# Nanobody substitutions against Immunity protein 50

The target is Immunity protein 50 from Micromonosporaceae, possibly a single domain of it: MSGWVDLLSESHGIRAIYGEDLPALTSVDLHEFALHRDGPRATLRFDLPQFPKSPPKKWADQGFNVVQVQLTLVDVLHLAIVGWTTRAVLDINVERMGEVLSLRANNGPVDINIDARWLVLSHLSAYCRASAE

The starting nanobody, numbered sequentially rather than by an antibody scheme, is: QVQLVESGGGLVQPGGSLRLSCAASRSLLGIVFTGWYRQAPGKERESVASHLTGKEPYYADSVKGRFTISRDNAKNTVYLQMNSLKPEDTAVYYCTTFDRRTFEMSWGQGTQVTVSS

Here is the predicted structure of the unmutated complex.
């Protein structure tokens, strides 16, 4: 489900791009997981599983076919990570549990669990990825 | 990076009130997270109040109902109204912001609050 967008501080940009067809965070390609003591905060950078059906003209004109996002969890309370690897295709689930957000990103061997106060969409961009051979 | 300067701290008797101010060096427009943390001697820094734009503020259980976070974008200032102060509220109070465009947290130098007879 696309409930993660409802948890963002501001979602206008991603809603404008995807309309009612908001992407679920299933089988996302996680490129970076970063921890910052300042906050404390954690950042996940990953590709969304689908490109919007009616993309911005500038994206279409450039032949872009992947949307990448950066999510930042602010005021991290707990963190556990198991099984980091060179390629992490994960299912990401975020839910509000009272005054805490619980994020789990996993695919069996990799299991990332973060509890935090706030979720921010800190970057959204597009690029062109060649088809896999 | 935003520079933050706290003020309004001081010595106050139990049951008293203080209003902390946090002046930002530039516009708070685009700043989506503001917060107040505190640190008592020998203890770790703890979150007291925080606010993400568009959401309800968070308050630690120990201050809920007594403290109120707010901001005035025209004055580029974040506030913490502290009522019914207790000796356990004694700490250095720090203001913080997160700017999602620069991905940086900013912190002030802190202001001392002392609640004592």
């Amino acid at each position: 489900m696309s409930g993660w967008v409802d948890l963002l501080s501001e979602s206008h940009g991603i809603r404008a791009i995807y309309g009612e067809d908001l992407p679920a965070l299933t089988s996302v390609d996680l490129h970076e997981f970063a921890l910052h003591r300042d906050g404390p905060r954690a950042t996940l950078r990953f590709d969304l599983p689908q490109f919007p059906k009616s993309p911005p003209k500038k994206w279409a004109d450039q032949g872009f076919n992947v949307v990448q996002v950066q999510l930042t969890l602010v005021d991290v309370l707990h963190l556990a990570i198991v099984g980091w690897t060179t390629r992490a295709v994960l299912d990401i689930n975020v839910e509000r549990m009272g005054e805490v957000l619980s994020l789990r990103a996993n695919n069996g061997p990799v299991d990332i669990n973060i509890d935090a106060r706030w979720l921010v969409l800190s970057h959204l961009s597009a690029y062109c990825r060649a088809s896999a051979e | 990076q935003v520079q933050l300067v706290e003020s309004g701290g001081g010595l106050v008797q139990p049951g008293g009130s203080l209003r902390l101010s946090c002046a930002a060096s530039r516009s708070l427009l685009g700043i989506v997270f503001t917060g107040w943390y505190r640190q008592a001697p020998g203890k770790e820094r703890e979150s007291v109040a925080s606010h993400l734009t568009g959401k309800e503020p968070y308050y630690a259980d120990s201050v809920k109902g007594r403290f109120t976070i707010s901001r005035d974008n025209a004055k580029n200032t974040v506030y913490l109204q502290m009522n019914s102060l207790k000796p356990e509220d004694t700490a250095v109070y720090y203001c913080t912001t997160f700017d999602r465009r620069t991905f940086e947290m900013s912190w002030g130098q802190g202001t001392q609050v002392t609640v004592s007879s």

All structures and binding outcomes here are computed predictions, untested by experiment.

## Step 1: Met105→Phe

Would the nanobody be predicted to bind better or worse after Met105→Phe in CDR3?

Result: Worse. The substitution trades a flexible side chain for a rigid ring, but neither version settles into a reliable pose, so no contact explains the loss. The starting design remains the baseline.

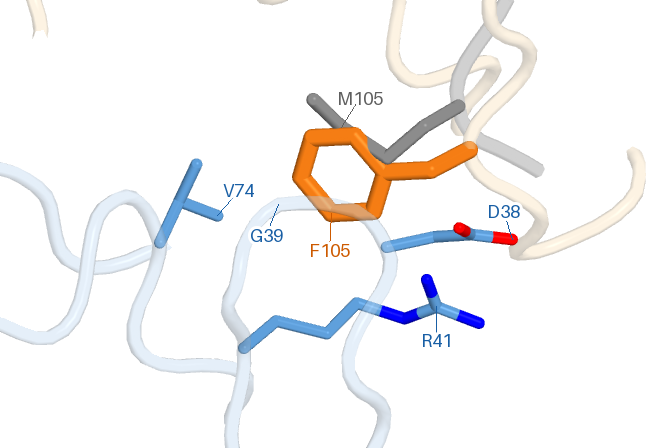
Met105→Phe near target Asp38, Gly39, Arg41 and Val74, with the old side chain gray, the new one orange and target residues blue. Only one of the repeated predictions is pictured each time, with dashes for its possible hydrogen bonds; a bond that most other predictions lack is treated as absent in the text.

## Step 2: Ser50→Ala

Is predicted binding stronger or weaker with Ser50→Ala in CDR2?

Result: Weaker. Alanine lacks serine's hydroxyl, which may matter, though the binder's placement is too uncertain in both cases to identify a lost bond. Ser50 stays.

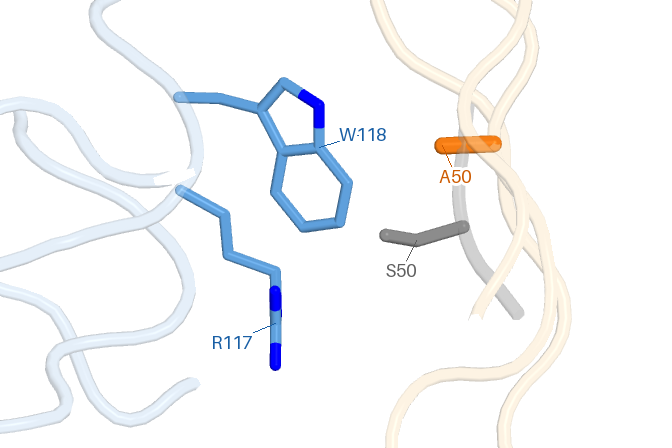
Ser50→Ala with target Arg117 and Trp118.

## Step 3: Leu52→Arg

Is Leu52→Arg in CDR2 positive, negative or null for predicted affinity?

Result: Negative, most likely. A compact hydrophobic side chain becomes long and charged. With no dependable pose before or after, the cause is unclear, and the baseline keeps leucine.

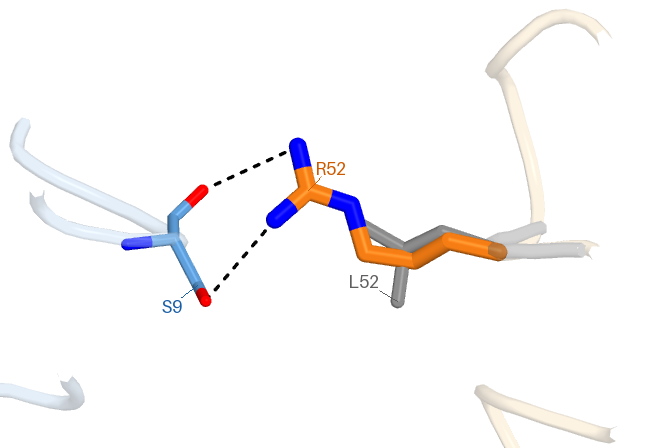
Leu52→Arg with target Ser9, the old binder superimposed on the new pose.

## Step 4: Phe98→Trp

What does Phe98→Trp in CDR3 do to the modelled strength of the complex?

Result: It weakens it. The larger ring system leaves the docking as uncertain as before, so the loss cannot be traced to a contact. Phe98 is retained.

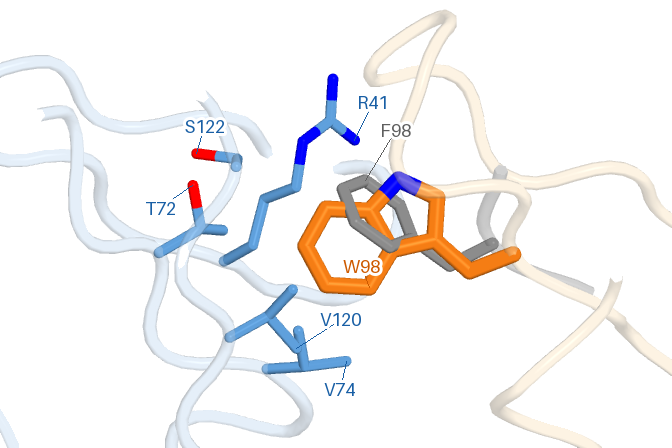
Phe98→Trp with target Arg41, Thr72, Val74, Val120 and Ser122.

## Step 5: His51→Lys

Which way does the predicted affinity move with His51→Lys in CDR2?

Result: Nowhere; it stays about where it was. A flexible, positively charged side chain here still yields no trustworthy pose, and the baseline is unchanged.

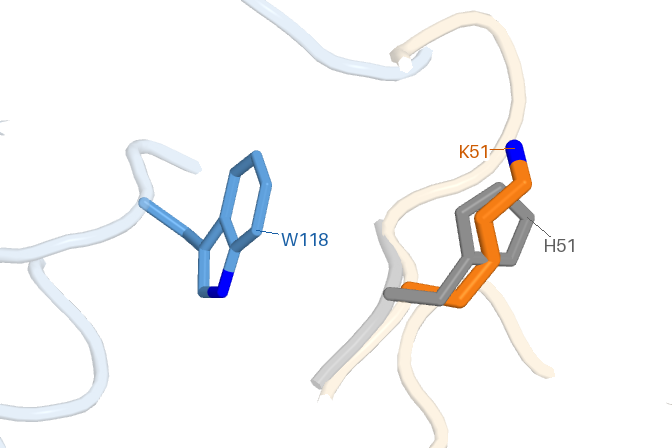
His51→Lys with target Trp118.

## Step 6: Phe33→Arg

Should the nanobody bind better or worse after Phe33→Arg in CDR1?

Result: Worse, according to the prediction. Losing the aromatic ring or adding a charge could be responsible, but neither design is placed firmly enough to tell. The substitution is dropped.

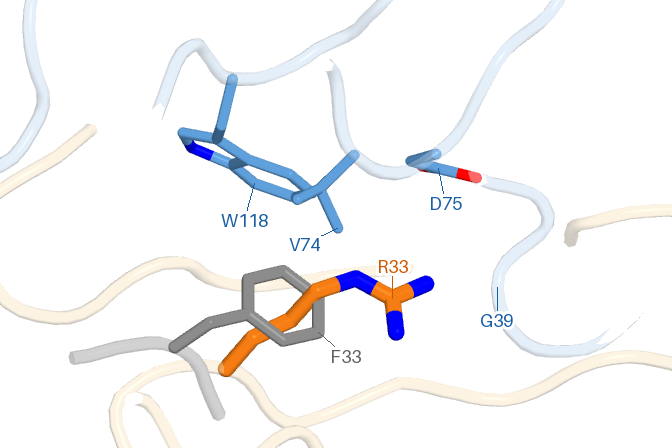
Phe33→Arg with target Gly39, Val74, Asp75 and Trp118.

## Step 7: Arg100→His

Is the computed binding stronger or weaker with Arg100→His in CDR3?

Result: Stronger. The design now adopts a credible pose, with His100 resting against Val120 and Ser122 on a target strand. A compact, largely neutral ring plausibly suits this small uncharged patch better than a long cation does. This variant becomes the baseline.

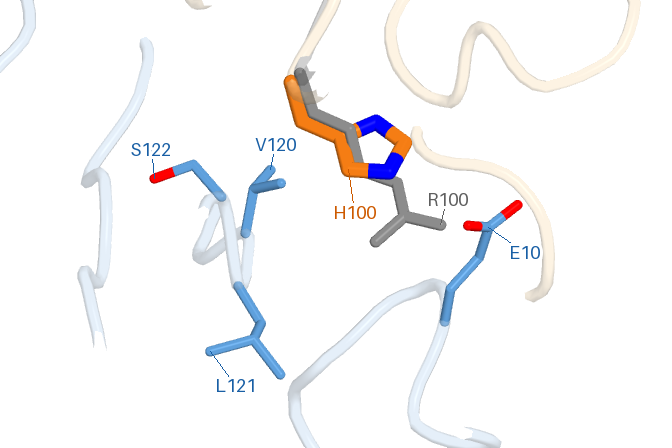
Arg100→His with target Glu10, Val120, Leu121 and Ser122.

## Step 8: Gly30→Val

Does Gly30→Val in CDR1 rate as positive, negative or null for expected affinity?

Result: Strongly negative, most likely. Gly30 has no consistent contact with the target, yet valine costs the design its defined pose. The loop may need a backbone shape that glycine allows, or may lack room for a branched side chain. Glycine stays.

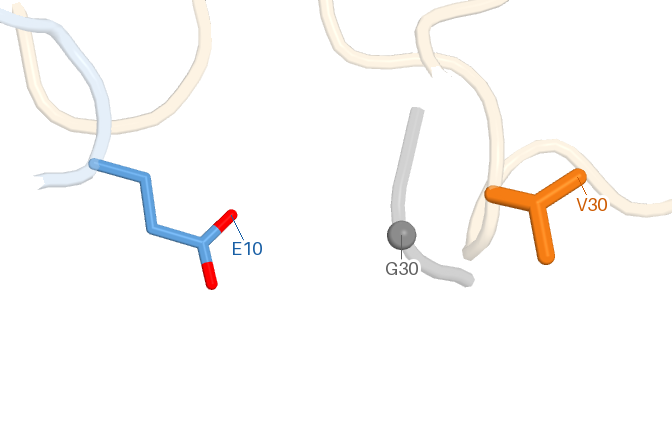
Gly30→Val with target Glu10.

## Step 9: Glu56→Gly

What does Glu56→Gly in CDR2 do to the predicted strength of the complex?

Result: Nothing notable. Glu56 only grazes the target's Trp118, and glycine does the same, which suggests that the acidic side chain contributes little. The binder's Val32 loses its packing against target Ser9 and Glu10 at no evident cost. The baseline keeps Glu56.

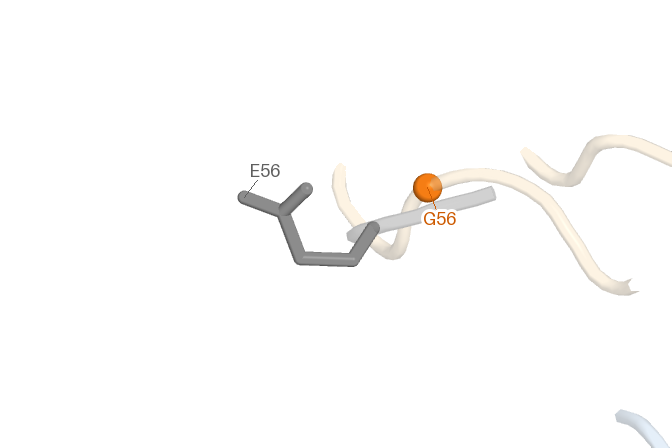
Glu56→Gly, with no target residue near enough to be drawn.

## Step 10: Ser50→Gly

In which direction does the modelled affinity go with Ser50→Gly in CDR2?

Result: Sharply downward. In the baseline, Ser50 hydrogen-bonds to the target's Trp118 and lies against it; with glycine, the binder no longer docks convincingly. Alanine also fares worse at this position, so the hydroxyl that both lack is probably important. Ser50 is kept.

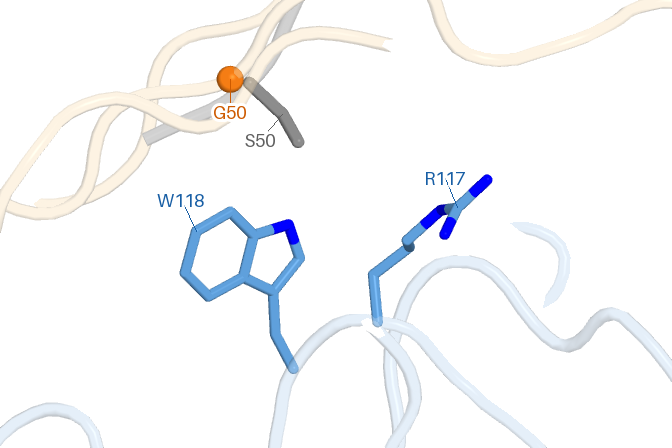
Ser50→Gly with target Arg117 and Trp118.

## Step 11: Phe103→Asp

Would predicted binding be better or worse after Phe103→Asp in CDR3?

Result: Much better. Phe103 makes a backbone hydrogen bond to the target's Arg41 and packs against its Ser122. Aspartate preserves the backbone bond, gives up the packing and adds a salt bridge to Arg41. Pairing with that positive charge appears to be worth far more than laying a hydrophobic ring on a small polar residue. Asp103 joins His100 in the baseline.

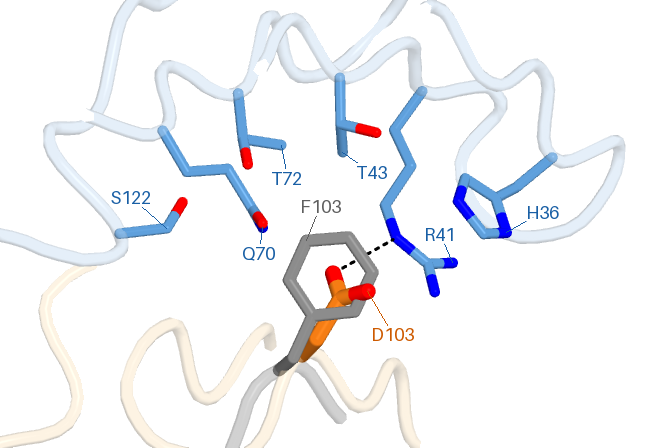
Phe103→Asp with target His36, Arg41, Thr43, Gln70, Thr72 and Ser122.

## Step 12: Phe33→Tyr

Is the Phe33→Tyr variant, altered in CDR1, expected to bind more strongly or more weakly?

Result: More strongly. Phe33 sits against the target's Val74 and Trp118. Tyrosine keeps both contacts and also reaches target Asp75, touching it and forming a hydrogen bond. The binder's Ser50 gains a bond to Asp75 as well.

The position seems to want an aromatic ring for the hydrophobic surface, with a hydroxyl for the carboxylate beside it. That would also fit the poorer showing of arginine, which has neither. Tyr33 enters the baseline.

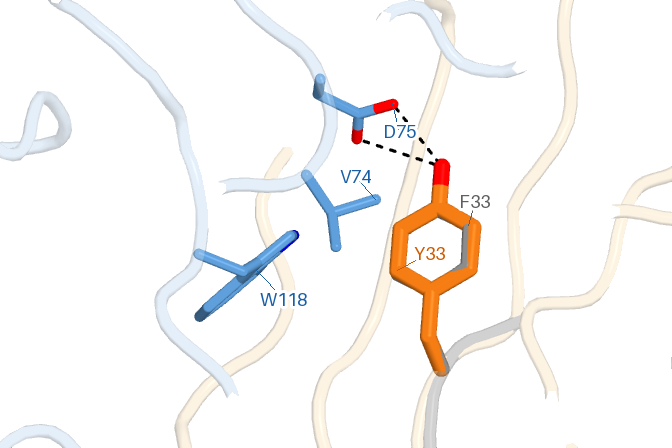
Phe33→Tyr with target Val74, Asp75 and Trp118.

## Step 13: His100→Ala

Is His100→Ala in CDR3 positive, negative or null for computed affinity?

Result: Negative, most likely. Alanine still touches the target's Ser122 but no longer reaches Val120. Elsewhere, the binder's Tyr33 and Ser50 both lose their hydrogen bonds to target Asp75, and Tyr33 stops packing against it.

The histidine ring may therefore help seat the binder so that those other bonds can form. With both arginine and alanine doing less well, a medium-sized ring looks the best fit of the three. His100 remains.

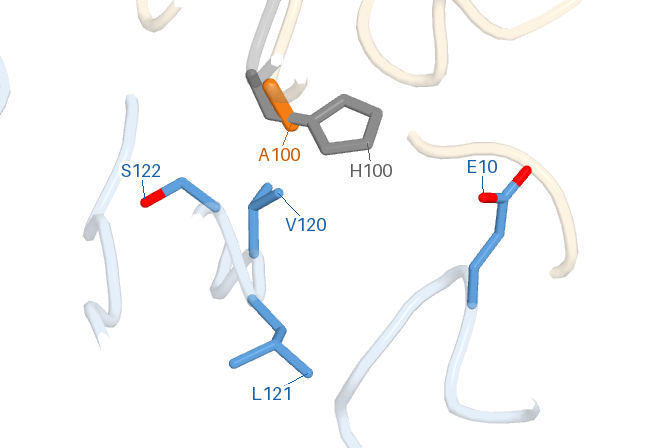
His100→Ala with target Glu10, Val120, Leu121 and Ser122.

## Step 14: Leu52→Phe

How does Leu52→Phe in CDR2 affect the modelled strength of the complex?

Result: It weakens it greatly. Leu52 nestles against the target's Ser9 and Trp118, and phenylalanine keeps both contacts while adding Val120. The binder also gains a hydrogen bond from Ser47 to target Asp75 and packing between Lys55 and target Ser9. However, its Val32 loses contact with target Ser9, Glu10 and Val120.

The bulkier ring probably crowds Val32 away, and the new contacts do not compensate. Arginine, also larger than leucine, is likewise unfavorable here, so Leu52 stays.

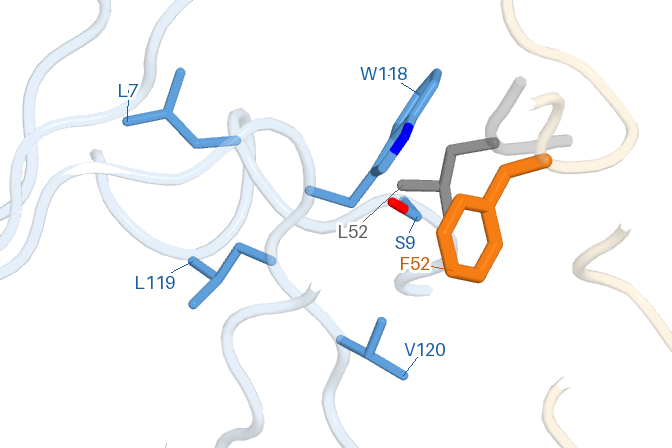
Leu52→Phe with target Leu7, Ser9, Trp118, Leu119 and Val120.

## Step 15: Ser50→Tyr

Which way does the expected affinity move with Ser50→Tyr in CDR2?

Result: Steeply downward. Ser50 now hydrogen-bonds to both Asp75 and Trp118 of the target, and with tyrosine the pose becomes unreliable. Tyrosine has a hydroxyl, but carries it at the far end of a large ring. Together with the alanine and glycine results, this suggests that the site needs a hydroxyl close to the backbone. The baseline keeps serine.

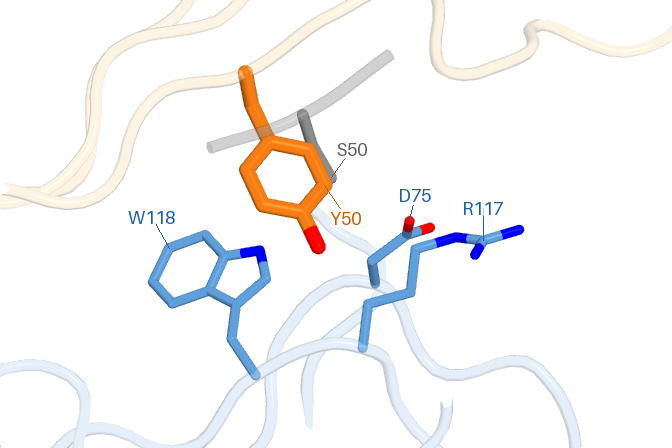
Ser50→Tyr with target Asp75, Arg117 and Trp118.

## Step 16: Tyr58→Ser

Would the nanobody be predicted to bind better or worse after Tyr58→Ser in CDR2?

Result: Neither; it should be similar. Tyr58 lies against the target's Glu99, Arg117 and Trp118 and hydrogen-bonds to Arg117. Serine retains that bond and the Trp118 contact, and replaces the other packing with hydrogen bonds to the side chain and backbone of Glu99.

Around it, the binder's Ser47 and the backbone of its Tyr59 gain bonds to target Arg117, and its Tyr37 meets target Pro40. Binder Asp61 no longer sits near the like charge of target Glu99, while Val32 loses target Val120. These gains and losses appear to cancel, and Tyr58 stays.

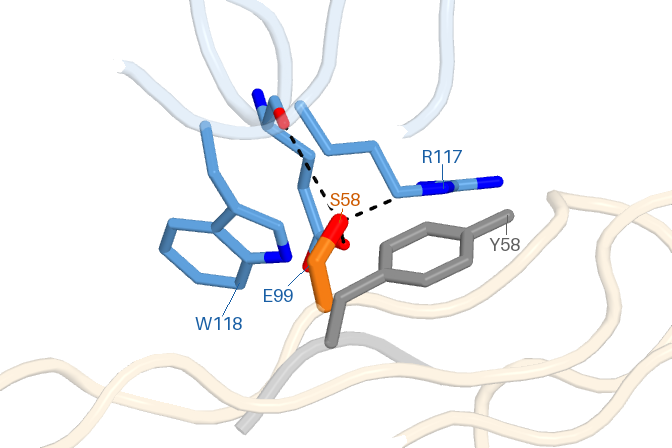
Tyr58→Ser with target Glu99, Arg117 and Trp118.

## The resulting design

The best design overall is the one from step 12, carrying Phe33→Tyr, Arg100→His and Phe103→Asp. It has a confidently modelled interface and is predicted to bind far better than the starting nanobody.

Its sequence is: QVQLVESGGGLVQPGGSLRLSCAASRSLLGIVYTGWYRQAPGKERESVASHLTGKEPYYADSVKGRFTISRDNAKNTVYLQMNSLKPEDTAVYYCTTFDHRTDEMSWGQGTQVTVSS

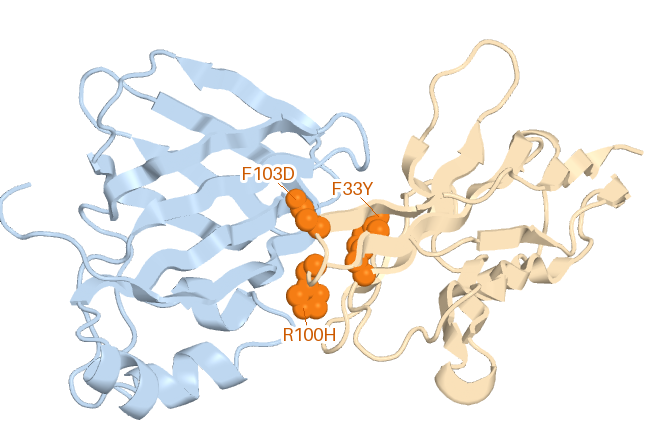
The whole final complex, with the target pale blue, the binder pale orange and the side chains that differ from the start as orange spheres.

## What does this target want from a binder?

The predictions favor a binder that surrounds the target's Trp118 and supplies hydrogen bonds to its Asp75. On the nanobody, that means an aromatic ring with a hydroxyl at 33, a small serine at 50 and a moderately sized leucine at 52. In CDR3, they favor an acid at 103 to pair with target Arg41 and a histidine at 100 to cover target Val120 and Ser122.

Other binder residues complete the modelled interface. Phe98 lies on target Arg41, Thr72 and Val74, and Met105 on target Asp38, Gly39 and Arg41. Val32, Thr53 and Lys55 hold the target's stretch from Asp6 to Glu10. The framework contributes too, although it is not varied here: Tyr37 bonds to target Asp75, Trp107 bonds to target Asp38, and Lys64 forms a salt bridge with target Glu99.

The predictions disfavor extra bulk at binder positions 30, 50 and 52, removing the hydroxyl at 50, and shrinking His100 to alanine. With less structural evidence, they also disfavor arginine at 33 and 100, tryptophan at 98 and phenylalanine at 105. Positions 51, 56 and 58 each tolerate the one substitution tried, with no predicted gain.